# Mutations in an antibody Fv designed against a SET domain protein

The target was a SET domain-containing protein from Chromatiaceae, and the sequence used may represent a single domain. Its site comprised several strands and loops, a short helical segment and the C-terminal tail.

Target sequence: MGCFARIGFAVGDFIGTFEGAEVDEDGTHVLWLYDDETGVLVGRRGDNLLRWLNHRDQPNAEFDGFDLYACQPISIDDEITIDYGATP

Starting Fv: VH: EVQLVESGGGLVKPGGSLRLSCAASGFIVGFFSIHWVRQAPGKGLEWVSSINFRDGTTYYADSVKGRFTISRDNSGNSLFLQMNSLRVEDTAVYYCARDKIMIIFGGILLDLENWGQGTLVTVSS VL: QSVLTQTPSASGTPGQRVTISCSGSRSDFAYFRIYWFQQFPGAAPQLLIYRNNFLASGVPARFSGSKSDTSASLAISGLRSEDEAHYYCAAYDGSEGRWVFGGGTKVTVL

All structures and binding effects described here were computed, and none was measured. HC and LC mark the binder's heavy and light chains, each numbered sequentially; residues without a prefix belong to the target. Each step mutated the best design so far, called the reference.

## 1. HC 31

With HC Phe31 to Tyr introduced in CDR-H1, the predicted affinity held roughly steady. The phenylalanine had only grazed Gly39, whereas the tyrosine packed against Tyr34. This aromatic contact brought no clear benefit, and the starting design remained the reference.

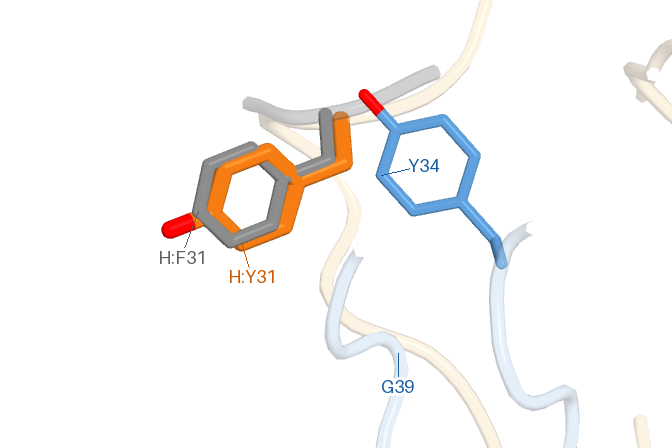
HC Phe31 to Tyr is shown beside Tyr34 and Gly39, with the old side chain gray, the new one orange and target residues blue. Throughout, dashed lines are the polar contacts of just the one model drawn; only those that persist from model to model count as bonds in the text.

## 2. HC 102, HC 105 and LC 33

The variant carrying HC Met102 to Glu, HC Phe105 to Pro and LC Arg33 to Gln was predicted to bind far more weakly than the reference. No reliable pose emerged, and it was discarded.

In CDR-H3, HC Met102 had rested on Leu31, Leu33 and Phe63, while HC Phe105 had contacted Phe18, His29, Val30, Arg51 and Tyr84 and formed a backbone hydrogen bond with Val30. In CDR-L1, LC Arg33 had made a salt bridge with Asp83 and a hydrogen bond to the Gly85 backbone. Adding charge to a nonpolar patch, removing an aromatic ring or neutralizing an ion pair could each have been costly.

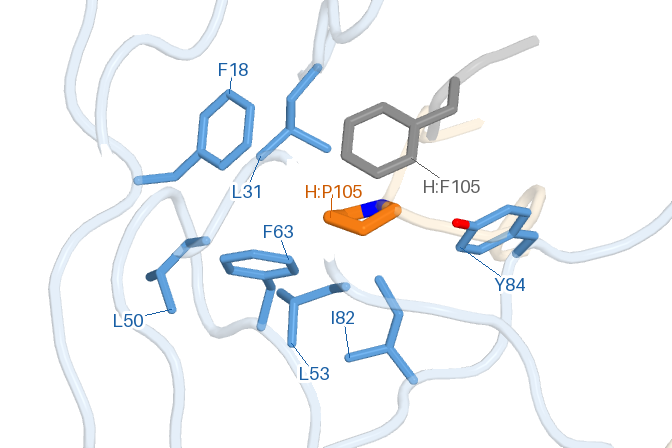
HC Phe105 to Pro is overlaid on the earlier pose, near Phe18, Leu31, Phe63 and Tyr84.

## 3. LC 31, 54 and 94

Applied together, LC Tyr31 to Ser, LC Phe54 to Arg and LC Gly94 to Val favored modelled binding. The variant became the reference.

In CDR-L2, LC Arg54 kept the phenylalanine's packing on Glu62 and Cys71 and added a salt bridge to Glu62, which was already paired with LC Arg51. Neither residue at LC 31 contacted the target consistently, and LC Val94 only brushed Ala86. Better charge complementarity was the likeliest explanation, although the arginine was not tested alone.

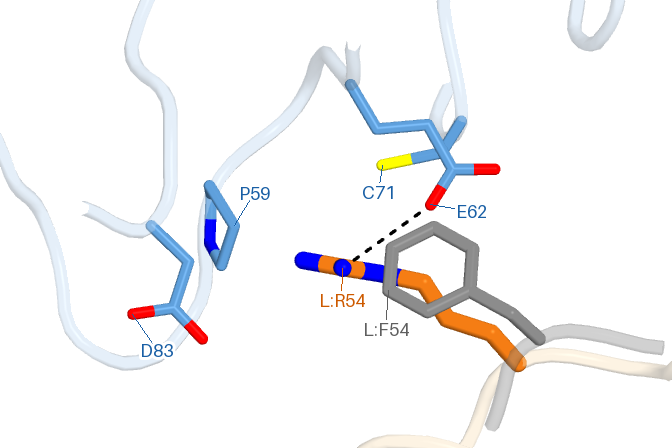
LC Phe54 to Arg is shown with Pro59, Glu62, Cys71 and Asp83.

## 4. HC 31, 32 and 101

The computed outcome for HC Phe31 to Tyr, HC Phe32 to Tyr and HC Ile101 to Pro was a loss in binding, so the reference stood.

All three positions still packed on Tyr34, and HC 31 retained the backbone hydrogen bond to it seen in this reference. However, HC 31 lost contact with Val40, and HC 32 with Gly39. Thinner packing, or a proline constraining CDR-H3, may have been responsible.

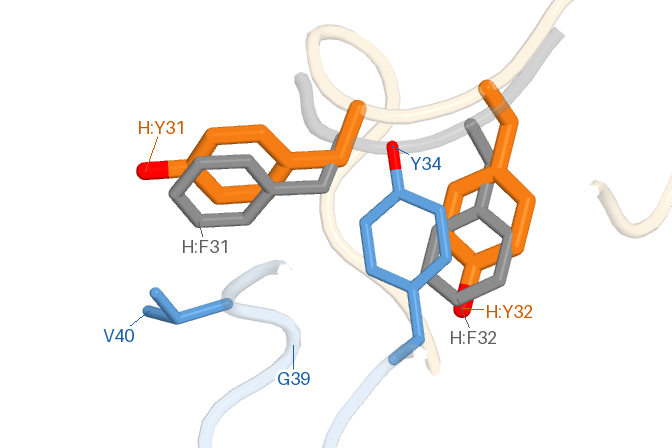
HC Phe31 to Tyr and HC Phe32 to Tyr are shown with Tyr34, Gly39 and Val40.

## 5. HC 57, HC 102 and LC 54

With HC Thr57 to Arg, HC Met102 to Glu and LC Arg54 to Phe introduced, the predicted affinity fell sharply. The variant could not be placed with confidence and was dropped.

HC Thr57 had no stable target contact. Restoring LC Phe54 gave up a salt bridge to Glu62, but the starting design had docked with that residue. Suspicion therefore fell mainly on HC Glu102, whose carboxylate would be poorly solvated against Leu31, Leu33 and Phe63.

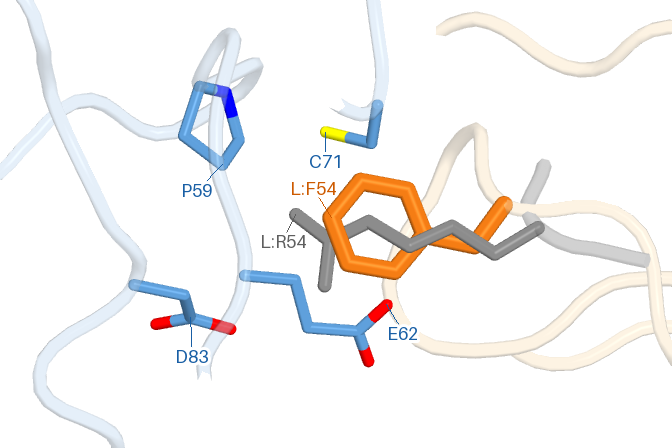
LC Arg54 to Phe is shown with Pro59, Glu62, Cys71 and Asp83.

## 6. HC 28, 31 and 101

The variant combining HC Ile28 to Ala, HC Phe31 to Tyr and HC Ile101 to Phe was predicted to bind more tightly than the reference, and replaced it.

HC Ile28 had lightly touched Thr38 and Gly39; the alanine instead formed a backbone hydrogen bond to Tyr34. HC 31 lost its own such bond and exchanged Gly39 and Val40 for Leu41, while still packing on Tyr34. HC Phe101 reached Leu33 and Leu41 as well as Tyr34, the isoleucine's only partner, and HC Phe105 gained contact with Leu31. Fuller coverage of this hydrophobic surface plausibly helped. Since HC Tyr31 alone had been neutral in step 1, the benefit probably required at least one of the other mutations.

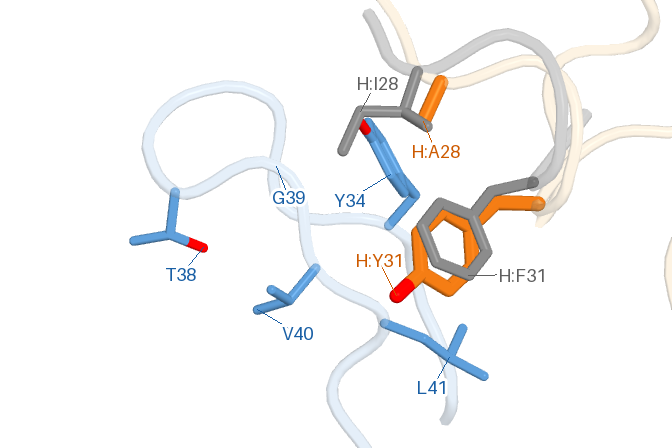
HC Phe31 to Tyr and HC Ile28 to Ala are shown with Tyr34, Thr38, Gly39, Val40 and Leu41.

## 7. HC 108, LC 51 and LC 94

Applied to the reference, HC Ile108 to Glu, LC Arg51 to Phe and LC Val94 to Leu strongly disfavored predicted binding. They yielded no dependable pose and were not retained.

HC Ile108 had packed on Pro88 and shared a backbone hydrogen bond with Ala86, on which LC Val94 also rested. Glutamate was a poor chemical match for the proline ring, and phenylalanine could not replace the salt bridge from LC Arg51 to Glu62. The individual costs were unresolved.

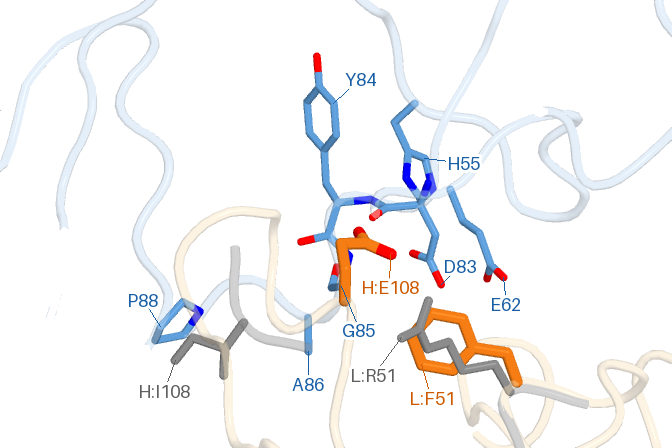
HC Ile108 to Glu and LC Arg51 to Phe are overlaid on the earlier pose, near Glu62, Ala86 and Pro88.

## 8. HC 108

The modelled outcome for HC Ile108 to Pro alone was a large loss in binding. Its pose was uncertain, and the reference was kept. Proline lacks an amide hydrogen and restricts the backbone, so it may have disrupted both the pairing with Ala86 and the isoleucine's fit against Pro88.

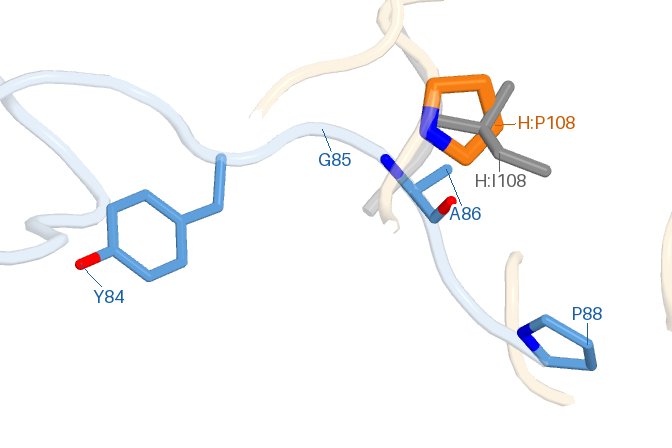
HC Ile108 to Pro is shown with Tyr84, Gly85, Ala86 and Pro88.

## 9. HC 30, HC 102 and LC 94

With HC Gly30 to Arg, HC Met102 to Glu and LC Val94 to Gly introduced, the computed affinity dropped steeply. No credible pose was found, and the variant was set aside.

HC Gly30 had made no persistent contact, and LC Gly94, though unable to pack on Ala86 as valine did, had been tolerated in the starting design. HC Glu102 had now accompanied three large losses, suggesting that the patch around Phe63 rejected a carboxylate, although this mutation was never isolated.

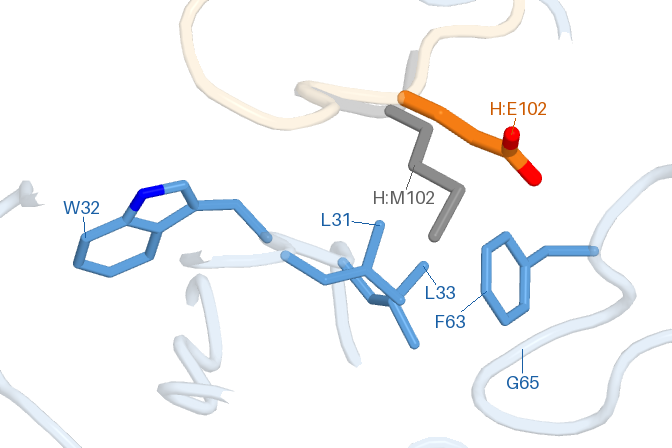
HC Met102 to Glu is shown with Leu31, Trp32, Leu33 and Phe63.

## 10. HC 28, 103 and 109

The variant with HC Ala28 to Ser, HC Ile103 to Leu and HC Leu109 to Gly was expected to bind much more weakly than the reference. It lacked a trustworthy pose and was rejected.

HC Ala28 had hydrogen-bonded to Tyr34 through its backbone, HC Ile103 had both packed and paired backbones with Trp32, and HC Leu109 had covered Gly85. Losing the strand-favoring β-branch at HC 103, or the entire side chain at HC 109, may have loosened CDR-H3.

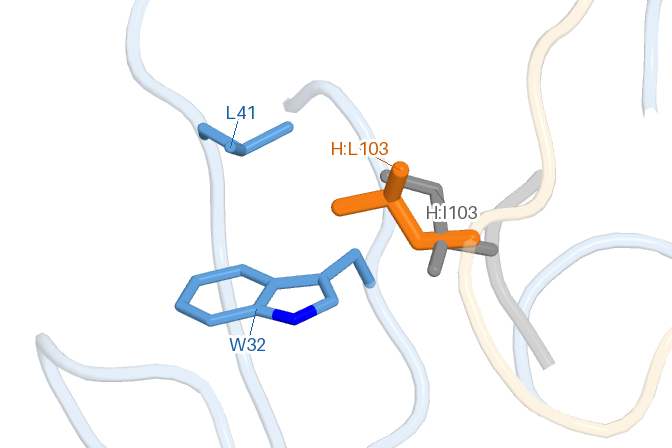
HC Ile103 to Leu is shown with Trp32 and Leu41.

## 11. HC 107

Applied alone, HC Gly107 to Asp favored predicted binding and gave a new reference.

The glycine had made only glancing contact with Tyr84 and Ala86. Aspartate packed against both and against Thr87, with which it also formed a hydrogen bond. A short polar side chain apparently suited this part of the tail, outweighing the loss of LC Val94 packing on Ala86.

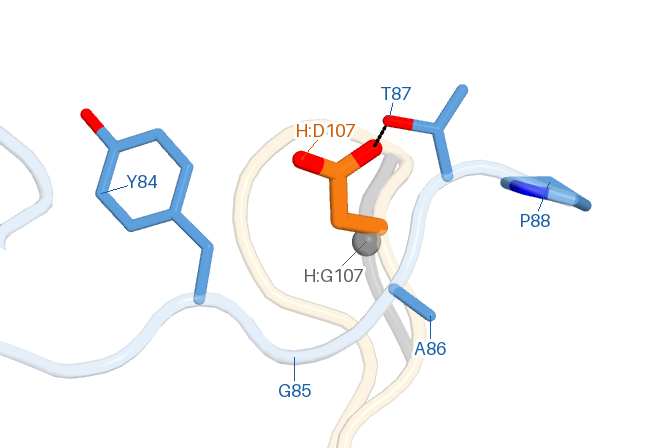
HC Gly107 to Asp is shown with the target segment from Tyr84 to Pro88.

## 12. HC 98, HC 103 and LC 33

The computed outcome for HC Arg98 to Tyr, HC Ile103 to Tyr and LC Arg33 to Val was a severe loss in binding. No well-defined complex emerged, and the reference stayed.

Two salt bridges became impossible: HC Arg98 with Asp36, and LC Arg33 with Asp83. Tyrosine also replaced the β-branched isoleucine against Trp32. Any of these changes could have contributed.

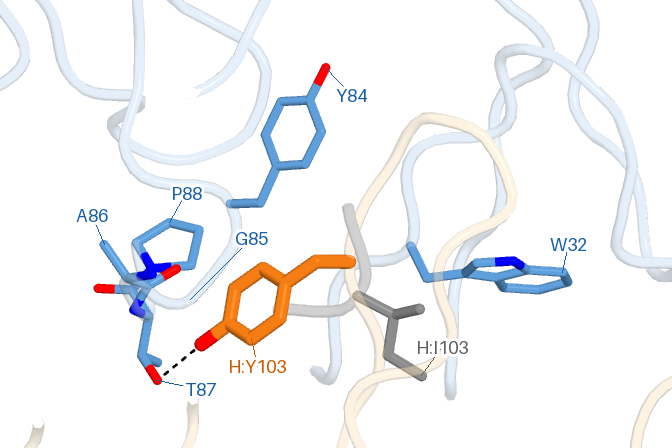
HC Ile103 to Tyr is shown with Trp32 and the target segment from Tyr84 to Pro88.

## 13. HC 101, 105 and 106

With HC Phe101 to Leu, HC Phe105 to Leu and HC Gly106 to Ala introduced, the predicted affinity fell substantially. The variant had no convincing pose and was not kept.

HC Phe101 had lain against Tyr34 and Leu41, and HC Phe105 within the pocket bordered by Phe18 and Tyr84. Leucine preserved hydrophobicity but perhaps not the necessary shape. HC Gly106 had scarcely touched Pro88, though alanine might have strained the loop.

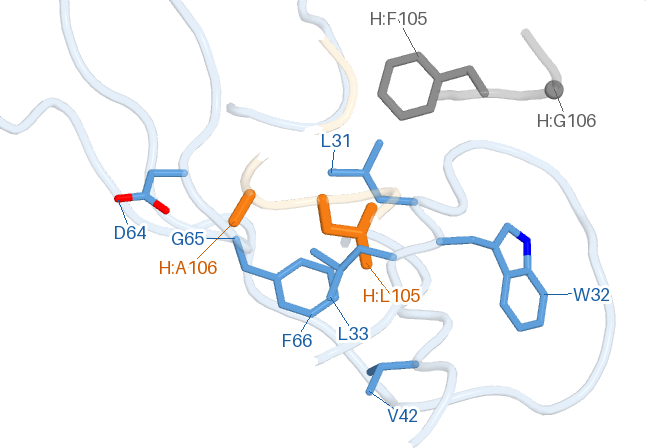
HC Phe105 to Leu and HC Gly106 to Ala are overlaid on the earlier pose, near Leu31, Trp32, Leu33 and Phe66.

## 14. HC 108

The HC Ile108 to Gln variant was predicted to bind far more weakly than the reference. It could not be positioned reliably and was discarded.

Unlike proline, glutamine retained an ordinary backbone capable of pairing with Ala86, and unlike glutamate it was uncharged. The results together suggested that the isoleucine side chain itself mattered, probably through its branched, nonpolar fit against Pro88.

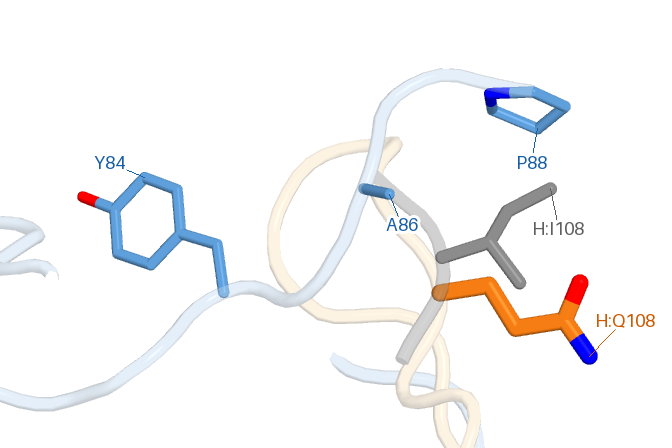
HC Ile108 to Gln is shown with Tyr84, Ala86 and Pro88.

## 15. HC 105

Applied to the reference, HC Phe105 to Tyr heavily disfavored modelled binding. It left the pose undetermined and was not adopted.

The only addition was a hydroxyl on a ring surrounded by Phe18, His29, Val30, Leu31, Arg51 and Tyr84. The pocket may have lacked room or a hydrogen-bond partner for it. With the proline and leucine variants, this suggested a close fit to phenylalanine.

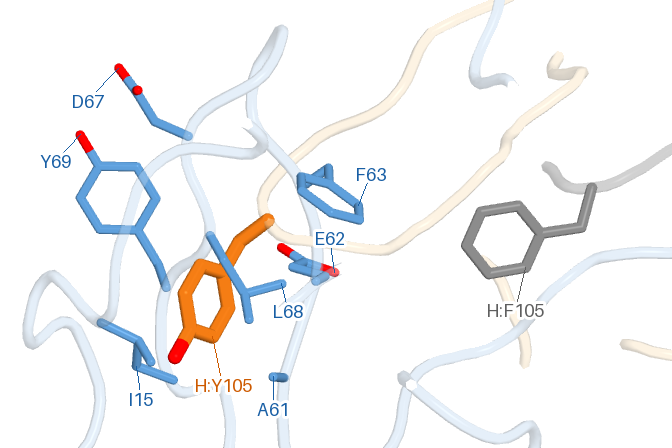
HC Phe105 to Tyr is overlaid on the earlier pose, near Ala61, Glu62, Phe63 and Tyr69.

## 16. HC 98, 104 and 107

The predicted outcome for HC Arg98 to Lys, HC Ile104 to Met and HC Asp107 to Tyr was a large loss in binding, leaving the reference unchanged.

Despite its positive charge, HC Lys98 did not maintain the salt bridge to Asp36. HC Tyr107 added packing on Gly85 but lost the hydrogen bond to Thr87. HC Met104 kept Leu31 and Tyr84 and reached Phe63, while HC Phe105 lost contact with Leu31. The added packing apparently could not offset these losses.

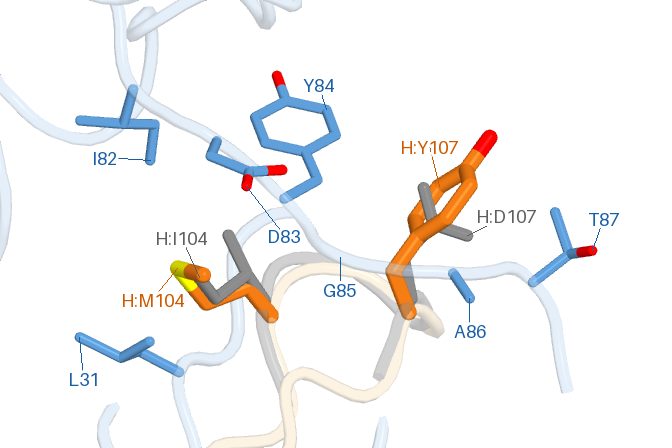
HC Asp107 to Tyr and HC Ile104 to Met are shown with Leu31, Tyr84, Gly85, Ala86 and Thr87.

## 17. HC 26

With HC Gly26 to His introduced, the computed affinity was essentially unchanged, and the reference was retained. Both residues merely skimmed Asp36, consistent with a peripheral position in CDR-H1. Elsewhere, LC Arg54 gained packing on Glu62 without evident benefit.

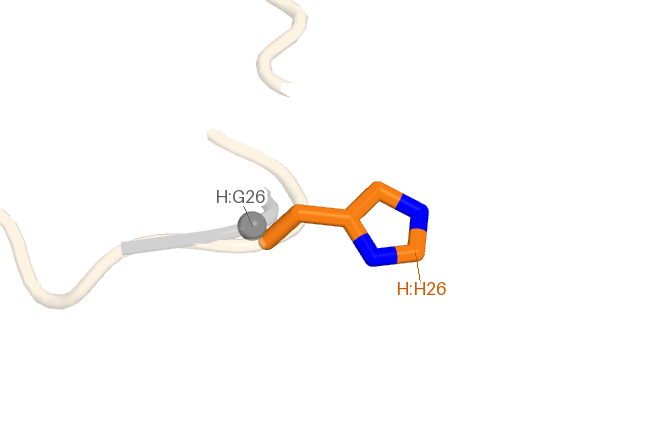
HC Gly26 to His is shown, with no target residue close enough to be drawn.

## 18. HC 27, HC 31 and LC 33

The variant bearing HC Phe27 to Leu, HC Tyr31 to Leu and LC Arg33 to Ser was predicted to bind much more weakly than the reference. It gave no secure pose and was dropped.

Both aromatic residues had packed on Tyr34, with HC Tyr31 also reaching Leu41. Serine could not reproduce the arginine's salt bridge to Asp83 and was probably too short to reach Gly85. Every replacement of LC Arg33 had accompanied a large loss, but always alongside other mutations.

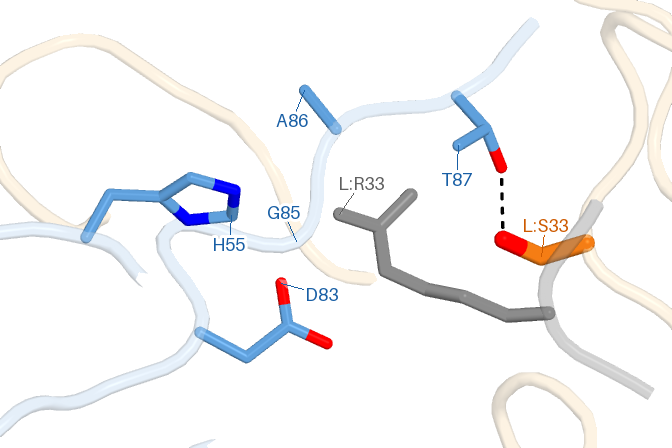
LC Arg33 to Ser is shown with His55, Asp83, Gly85, Ala86 and Thr87.

## Final design and requirements of the site

The best design was the reference from step 11, which had a confidently modelled interface and was predicted to bind far better than the starting Fv. It carried HC Ala28, Tyr31, Phe101 and Asp107, together with LC Ser31, Arg54 and Val94.

Final Fv: VH: EVQLVESGGGLVKPGGSLRLSCAASGFAVGYFSIHWVRQAPGKGLEWVSSINFRDGTTYYADSVKGRFTISRDNSGNSLFLQMNSLRVEDTAVYYCARDKFMIIFGDILLDLENWGQGTLVTVSS VL: QSVLTQTPSASGTPGQRVTISCSGSRSDFASFRIYWFQQFPGAAPQLLIYRNNRLASGVPARFSGSKSDTSASLAISGLRSEDEAHYYCAAYDVSEGRWVFGGGTKVTVL

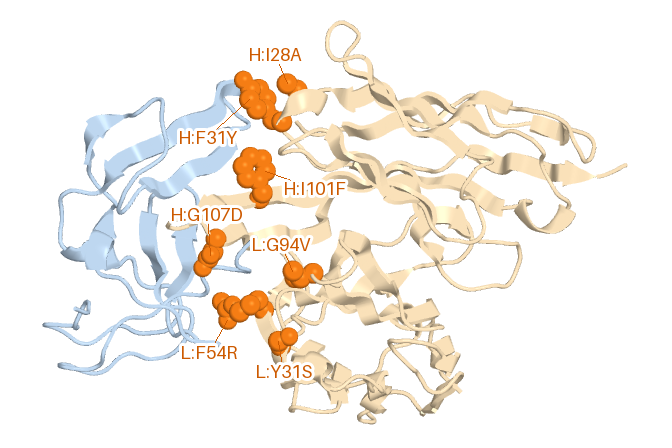
The whole final complex is shown with the target pale blue, the binder pale orange and side chains differing from the start as orange spheres.

The predictions favored a largely hydrophobic CDR-H3 whose backbone paired with Val30, Trp32 and Ala86. Single mutations most clearly supported HC Phe105 in the pocket by Phe18, HC Ile108 against Pro88 and the short, polar HC Asp107 beside Thr87. Combined mutations pointed to nonpolar HC Met102 over Leu31, Leu33 and Phe63, β-branched HC Ile103 against Trp32, and aromatic rings at HC 27, 31, 32 and 101 around Tyr34.

Around this core, the models favored arginines facing the target's acidic residues: HC Arg98 at Asp36, LC Arg33 at Asp83, and LC Arg51 and Arg54 at Glu62. They argued against removing those arginines, placing charge or polarity at HC 102 or 108, and introducing proline into CDR-H3. Even conservative changes were not necessarily safe, as a single added hydroxyl at HC 105 sharply weakened predicted binding.